Client: What chemical problem does this site on MocA, the CTP:molybdopterin cytidylyltransferase from Desulfobotulus, pose for a nanobody?

Consultant: Its helices and loops mix nonpolar side chains with charges of both signs, so a binder must cover greasy surface without stranding charged groups. The structures here are models, and whether a mutation helps, harms or preserves binding is decided by computation, not measurement.

Client: Here is the target: MRKNARPHPKKDCAVLILAAGKSSRMGQDKAGLPFGKHTVVEHLIALYKKAGLHAITVISGDNTPALEALDLDARILPNPAAEKGMFSSVQRGFEALSPETQAFFVHPVDIPLVSCPTLLALMHAMETHPHKKAFIPVFQGEGGHPPLLRAELIPGLLAFSGKGGLRKFLETSDVLEIPCPDAGILKDMDTPEAYRRLCPVQRLSDSPCPPSGRSAHPSPIP

And the starting nanobody: QVQLVESGGGSVQPGGSLRLSCVVSGYTDSIILLGWFRQVPGKGLEWVSGIMARFGRTYYADSVKGRFTISQDNAKNTVYLQMNSLKPEDTAMYYCAAVARDDYGFRLITYWGKGTQVTVSS

A model of the two together, with the target as the first chain:
């Protein structure tokens, strides 16, 4: 009789949503764009909460006041060095992680269509491969977002100053690629045309996505 | 404006122990990570161990886990690396490192010590 069955491993997994960049091709803040009933950033927060993850930090830039106005169910952490590129936002995010964090997702805000099953598959792969340090979703042979990283990579990531950022750092790490049937891991919204293709179905005359009731009115910040 | 001075390196037989020390001075309030890297001649720099200043969480590379212990003494501004059960493959130049926020815009700068040699041989 197994009276002493071990409890299931706890998920000590955090989320870093990278929202500090401003695309010149979009001409405005991507995180605050309408996306269905909410903003893009609110959509991503809801995605991770559906996956059971609650330690969510949004790394912001010049859009910090606009994001704070959304009353997000997540921590907002400004990155004063946002112009240094996306990797500086990853490094900034480590300052928000609790000491109990064992792993974290890195999710660029412009990749809005990742599915919840993909996130669950990445976490399962981490549980079943204790010697792998980073887990990258792959669709039809192409690696996408978000990567899932073990917290033990943080010291190396903080000390890394090389060109190529997170991708370059991971070339020398124990990476496992996870085949997923999810094209959303590759779909970014770098242009207005891309954003319109990715936006959820809408019944509109004037706007790309309807705003939700009270929770999701983005304010563009110059 | 962070300065790092290592000591405690030397020669030891396999199975032996050494304790490295790194005295930290300057703007220590800006440090977010203190740690140790090592380099074998002709090879790349390898991360060994680190301690986060904010929460004191320690990190170890798989190759040293269980054998090495990082600790700090805030009263002395010193970080230590206790190295037990040393192996010939631990032979390297060991560098203390500090990742700190600079004064000008929250950029991260890595400061390096001069290094201390550890040699493990019969």
């Amino acid at each position: 009789m197994r009276k002493n069955a071990r409890p299931h491993p706890k998920k000590d997994c955090a989320v870093l949503i990278l929202a500090a960049g401003k695309s010149s091709r979009m001409g405005q803040d991507k995180a605050g764009l309408p996306f269905g009933k909410h903003t893009v950033v609110e959509h991503l927060i809801a995605l991770y909460k559906k996956a059971g993850l609650h330690a969510i930090t949004v790394i912001s830039g010049d859009n910090t006041p606009a994001l704070e106005a959304l009353d997000l169910d997540a921590r907002i952490l400004p990155n004063p060095a946002a112009e240094k590129g996306m990797f500086s936002s990853v490094q900034r995010g480590f300052e928000a992680l609790s000491p109990e964090t064992q792993a974290f997702f890195v999710h660029p805000v412009d990749i809005p269509l990742v599915s919840c099953p993909t996130l669950l598959a990445l976490m399962h792969a981490m549980e079943t491969h204790p010697h792998k340090k980073a887990f990258i979703p792959v669709f039809q042979g192409e690696g996408g977002h978000p990567p899932l990283l073990r917290a033990e990579l943080i010291p190396g990531l903080l000390a890394f100053s090389g060109k190529g950022g997170l991708r370059k750092f991971l070339e020398t790490s124990d990476v496992l690629e996870i085949p997923c049937p999810d094209a959303g891991i590759l779909k970014d919204m770098d242009t207005p045309e891309a954003y319109r293709r990715l936006c959820p179905v809408q019944r509109l005359s004037d706007s790309p996505c309807p705003p939700s009731g009270r929770s999701a009115h983005p304010s563009p910040i110059p | 404006q962070v300065q790092l001075v290592e000591s405690g390196g030397g020669s030891v037989q396999p199975g032996g122990s050494l304790r490295l020390s790194c005295v930290v001075s300057g703007y220590t309030d800006s440090i977010i990570l203190l740690g140790w890297f090592r380099q074998v001649p002709g090879k790349g720099l390898e991360w060994v161990s680190g301690i986060m200043a904010r929460f004191g969480r320690t990190y170890y590379a798989d190759s040293v886990k269980g054998r090495f212990t990082i600790s700090q003494d805030n009263a002395k501004n010193t970080v230590y690396l206790q190295m037990n059960s040393l192996k010939p493959e631990d032979t390297a130049m060991y560098y203390c490192a500090a990742v700190a926020r600079d004064d000008y815009g929250f950029r991260l700068i890595t400061y390096w010590g001069k290094g201390t040699q550890v040699t493990v041989s019969s």

Consultant: Numbering runs sequentially along each chain, not by an antibody scheme. Mutations are always in the nanobody.

Client: What does Arg54Gly + Phe106Tyr do?

Consultant: Arg54 in CDR2 grazes target Glu95, and Phe106 in CDR3 rests on target Pro80. The pair is computed to be neutral and is not kept. Gly54 makes no steady contact, while Tyr106 still covers Pro80, so the added hydroxyl seems to offer little.

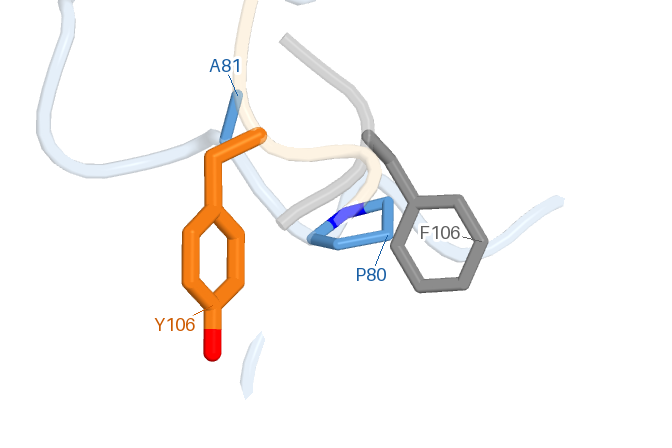
Phe106Tyr near target Pro80 and Ala81, with the old side chain gray, the new one orange and target residues blue. The close-ups each come from a single predicted structure, whose polar contacts are dashed; a bond that most other predictions lack is treated as absent in the text.

Client: And Arg101Phe?

Consultant: Arg101 in CDR3 forms a salt bridge with target Glu95, close to the like charge of target Arg92. The mutation is computed to be strongly unfavorable. No reliable pose emerges, but phenylalanine cannot pair with a carboxylate, so the lost bridge is a likely cause.

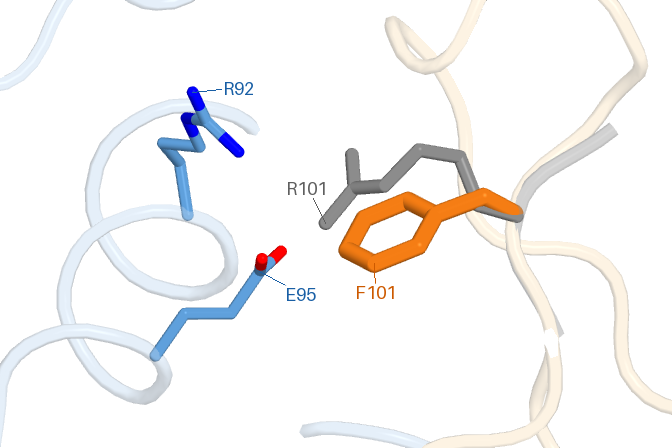
Arg101Phe, overlaid on the earlier pose, near target Arg92 and Glu95.

Client: What about Arg57Tyr?

Consultant: Arg57 in CDR2 hydrogen-bonds to the backbone of target Pro99 and Thr101. This variant is expected to be a much weaker binder. Its placement is uncertain; a rigid ring may fit poorly against that loop.

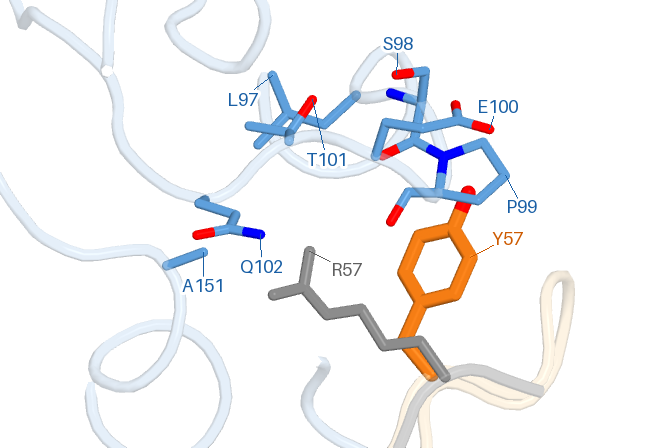
Arg57Tyr beside target Pro99 and Thr101.

Client: How does Tyr59Arg + Val99Pro fare?

Consultant: Tyr59 in CDR2 lies against target Ala151, Glu152 and Pro155, and Val99 in CDR3 against target Leu158 and Ala159. Together the mutations are computed to be highly unfavorable, leaving no dependable pose. Losing the ring or constraining CDR3 with proline could each be responsible.

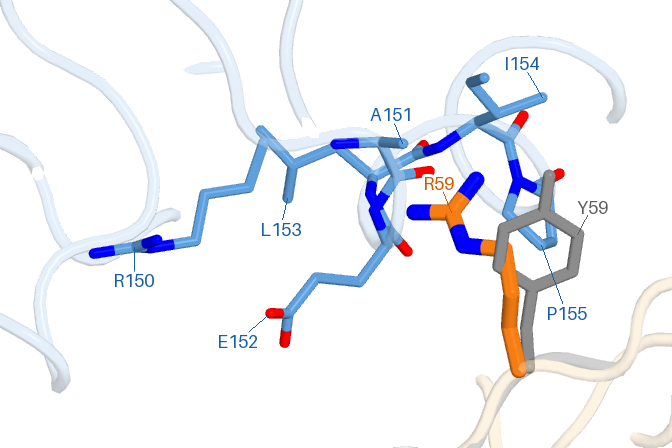
Tyr59Arg, overlaid on the earlier pose, near target Ala151, Glu152 and Pro155.

Client: And Leu108Phe?

Consultant: Leu108 in CDR3 sits against target Gln91. A far weaker binder is expected, with no trustworthy pose. Both side chains are nonpolar, so the ring's size or shape is the probable difficulty.

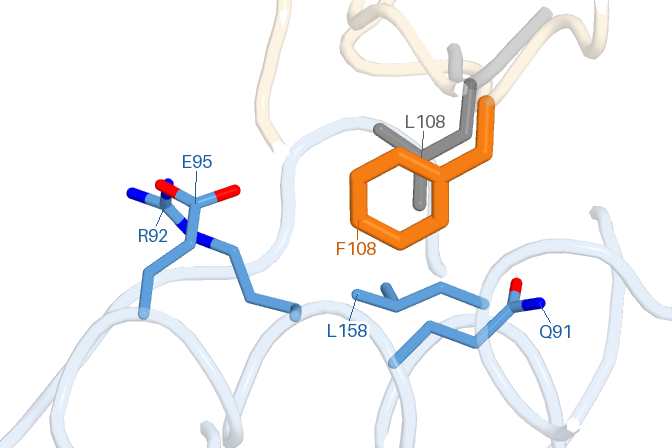
Leu108Phe near target Gln91, Arg92 and Glu95.

Client: What happens with Phe106Gly?

Consultant: This removes the ring resting on target Pro80. It is computed to be favorable and gives the best design so far. Gly106 only brushes target Pro80 and Ala81, so contacts don't explain the gain. Perhaps the loop settles more easily with glycine than with either aromatic residue.

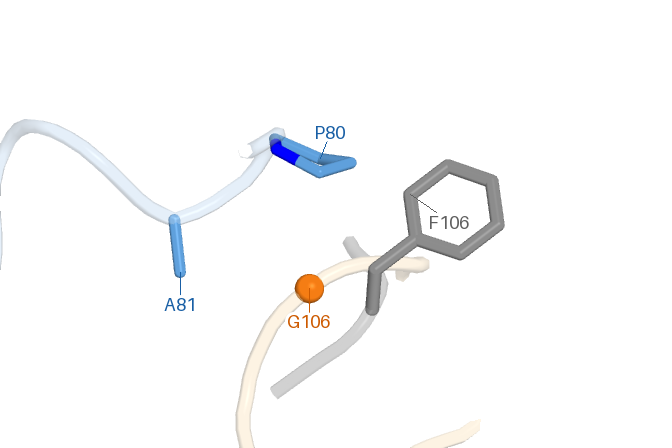
Phe106Gly beside target Pro80 and Ala81.

Client: On that background, what about Thr110Ile?

Consultant: Thr110 in CDR3 lightly touches target Leu158 and Ala159. The variant is expected to be a weaker binder and is dropped. Ile110 does pack against Ala159, so added contact is no guarantee; the cause is unclear.

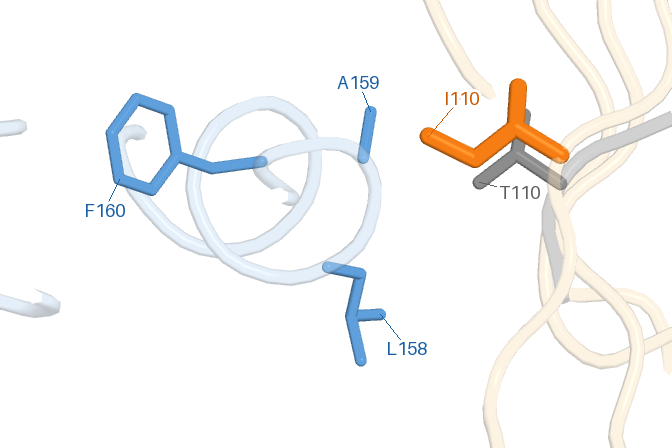
Thr110Ile near target Leu158 and Ala159.

Client: And Thr58Ile + Tyr59Val?

Consultant: Thr58 in CDR2 has no steady target contact, while Tyr59 covers target Ala151, Glu152 and Pro155. The combination is computed to be unfavorable. Ile58 stays out of contact, and Val59 keeps Glu152 and Pro155 but loses Ala151. Nanobody Ile32 and Met52 gain contacts with target Leu158 and Ile154, respectively. Valine may cover too little, though the trial doesn't isolate it.

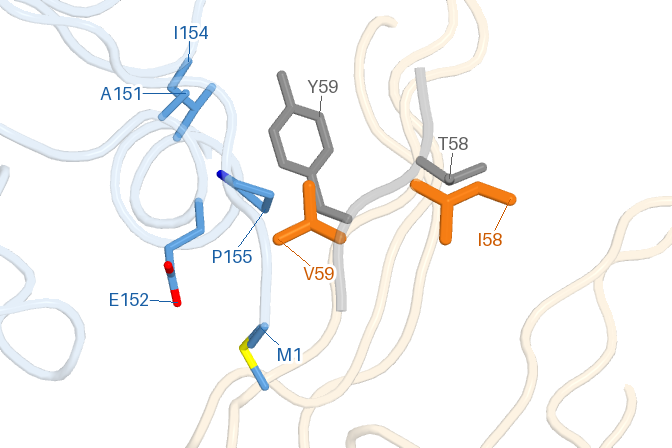
Thr58Ile + Tyr59Val near target Ala151, Glu152 and Pro155.

Client: How about Arg57Ala + Ala100Arg?

Consultant: Arg57 packs against target Pro99 and bonds to the backbone there and at Thr101; Ala100 in CDR3 has no steady contact. This variant is expected to be a stronger binder and becomes the best design so far. Ala57 still meets Pro99, and Arg100 finds no lasting partner. Neither can be credited alone, but the hydrogen bonds appear dispensable, suggesting that tyrosine's earlier trouble was its shape.

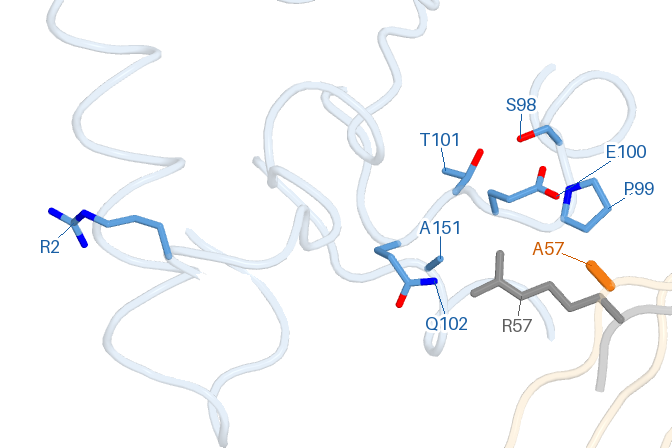
Arg57Ala beside target Pro99 and Thr101.

Client: What does Phe55Thr do?

Consultant: Phe55 in CDR2 also leans on target Pro99. The mutation is computed to be favorable and joins the best design so far. Thr55 keeps that contact, although framework Phe37 loses touch with target Ala159. A compact side chain may fit this loop more comfortably.

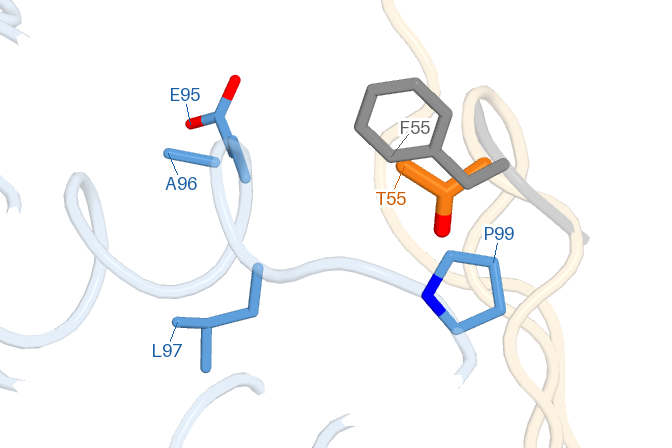
Phe55Thr near target Leu97 and Pro99.

Client: And Val99Ile?

Consultant: Nanobody Val99 contacts target Leu158 and Ala159. Predicted binding is essentially unchanged, so valine stays. Isoleucine touches the same residues, and its extra carbon seems merely tolerated.

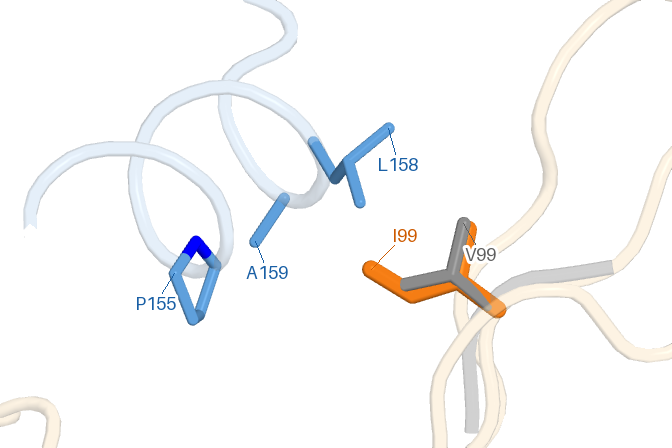
Val99Ile near target Pro155, Leu158 and Ala159.

Client: What about Gly105Thr + Arg107Glu?

Consultant: In CDR3, Gly105 skims target Pro80 and Ala81, and Arg107 lies against target Lys84 despite their like charges. The pair is computed to be neutral and is not adopted. Thr105 remains peripheral, while Glu107 packs and forms a salt bridge with Lys84. Nanobody Phe37 regains target Ala159, and Arg54 bonds to the backbone of target Glu95. The cost of taking charges out of water may offset the new bridge.

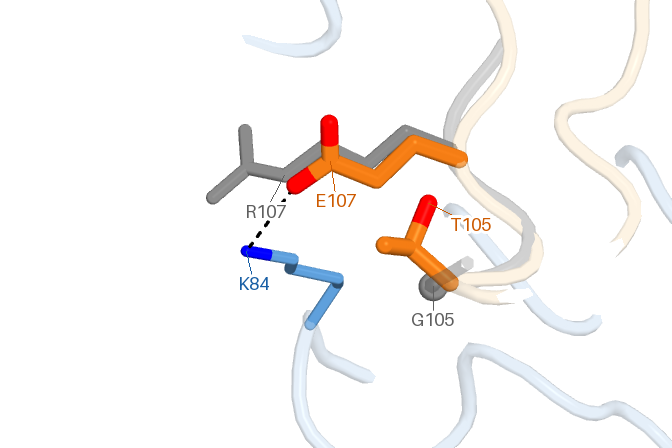
Gly105Thr + Arg107Glu, with target Lys84.

Client: And Tyr59Trp + Arg107Tyr?

Consultant: Tyr59 now spans target Ala151, Glu152, Ile154 and Pro155, and Arg107 still adjoins target Lys84. A weaker binder is expected. Trp59 keeps those contacts and adds a hydrogen bond to Ala151's backbone, while Tyr107 rests on Lys84. The contacts don't account for the decline, and either mutation could cause it.

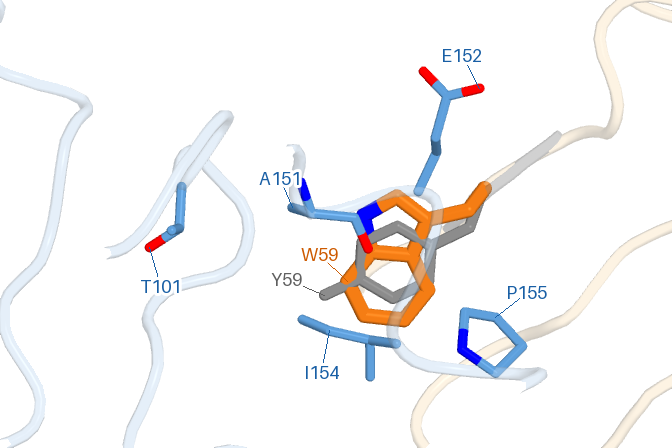
Tyr59Trp near target Ala151, Glu152, Ile154 and Pro155.

Client: What does Arg107Glu do alone?

Consultant: It reverses the charge facing target Lys84. The computed effect is neutral, so arginine remains. Glu107 hardly reaches Lys84 here, and nanobody Phe37 again meets target Ala159. The apparent repulsion probably costs little.

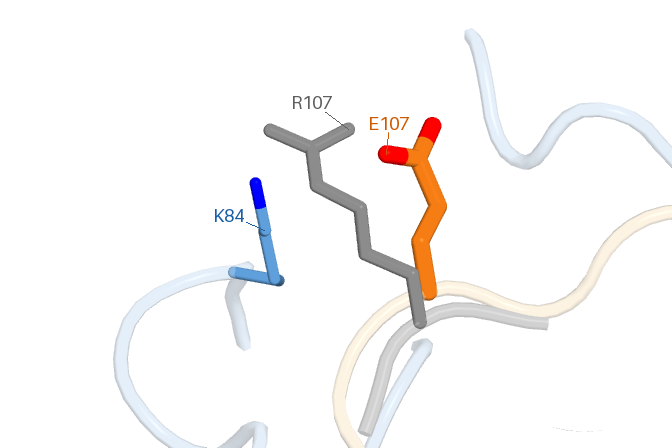
Arg107Glu beside target Lys84.

Client: And Val99Ile + Arg107Glu together?

Consultant: The old residues touch target Leu158 and Ala159, and target Lys84, respectively. The variant is expected to bind about as well and is set aside. Ile99 preserves the packing and Glu107 bridges to Lys84. That bridge comes and goes between variants without changing the outcome, suggesting it matters little.

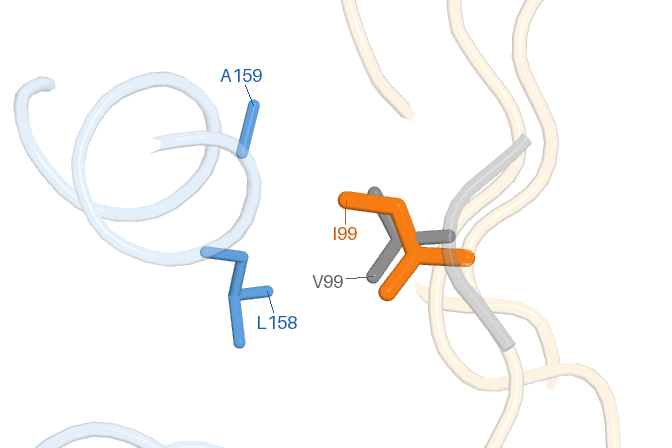
Val99Ile near target Leu158 and Ala159.

Client: How does Tyr104Val fare?

Consultant: Tyr104 in CDR3 has no steady target contact. The mutation is computed to be neutral and is not retained. Val104 also stays clear, which probably explains this, although nanobody Arg107 no longer sits near the charge of target Lys84.

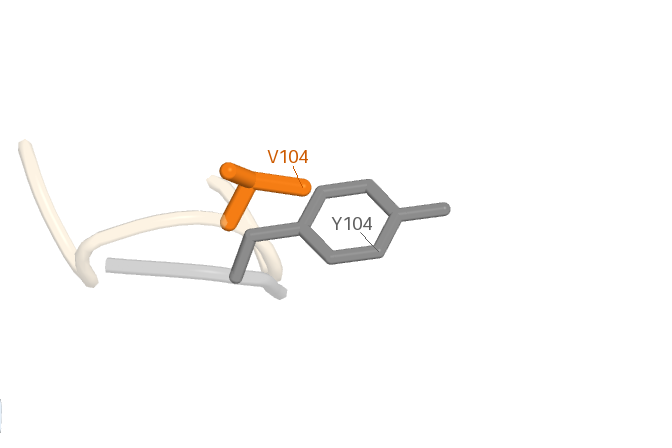
Tyr104Val, with no target residue close enough to draw.

Client: And Tyr59Ser + Arg101His?

Consultant: Tyr59 covers the target patch from Ala151 to Pro155, and Arg101 pairs with target Glu95. The combination is computed to be strongly unfavorable, with no credible pose. Serine offers little packing surface, and histidine is shorter than arginine and mostly uncharged, so both contacts may suffer.

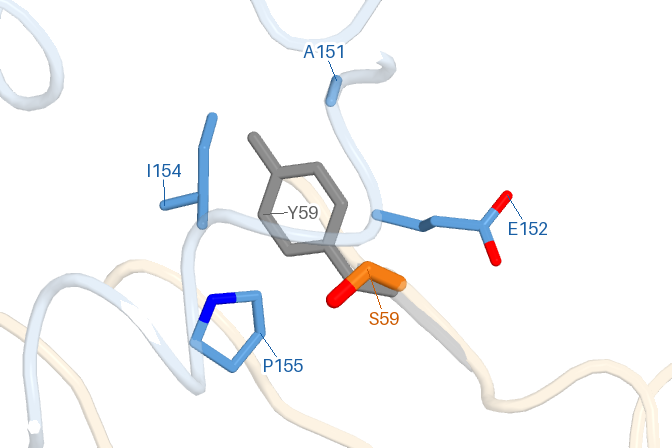
Tyr59Ser, overlaid on the earlier pose, near target Ala151, Glu152, Ile154 and Pro155.

Client: Which design is best overall?

Consultant: The one carrying Phe55Thr + Arg57Ala + Ala100Arg + Phe106Gly. It is expected to be a much stronger binder than the start, though its modelled interface is only moderately certain.

Its sequence is: QVQLVESGGGSVQPGGSLRLSCVVSGYTDSIILLGWFRQVPGKGLEWVSGIMARTGATYYADSVKGRFTISQDNAKNTVYLQMNSLKPEDTAMYYCAAVRRDDYGGRLITYWGKGTQVTVSS

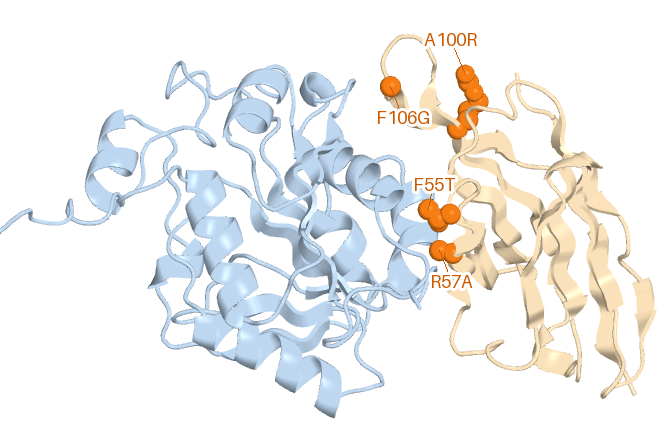
The whole final complex, with the target pale blue, the nanobody pale orange and side chains that differ from the start as orange spheres.

Client: So what does this target want from a binder?

Consultant: The predictions favor nonpolar cover over target Pro155, Leu158 and Ala159, shared among nanobody Leu33, Trp47, Met52 and valine or isoleucine at 99. They favor keeping Arg101 opposite target Glu95, Leu108 against target Gln91, and Tyr59 across target Ala151 to Pro155, although Tyr59 is only ever changed alongside another residue. Framework Asp62 and Lys65 form modelled salt bridges with target Lys133 and Glu152, respectively, but their worth is untested.

Beside the target's loops, small side chains are favored: threonine at 55 and probably alanine at 57 near Pro99, and glycine at 106 near Pro80. Nanobody position 107 accepts either charge. The predictions argue against tyrosine at 57, phenylalanine at 101 or 108, and isoleucine at 110, and against assuming that an extra contact means a better design.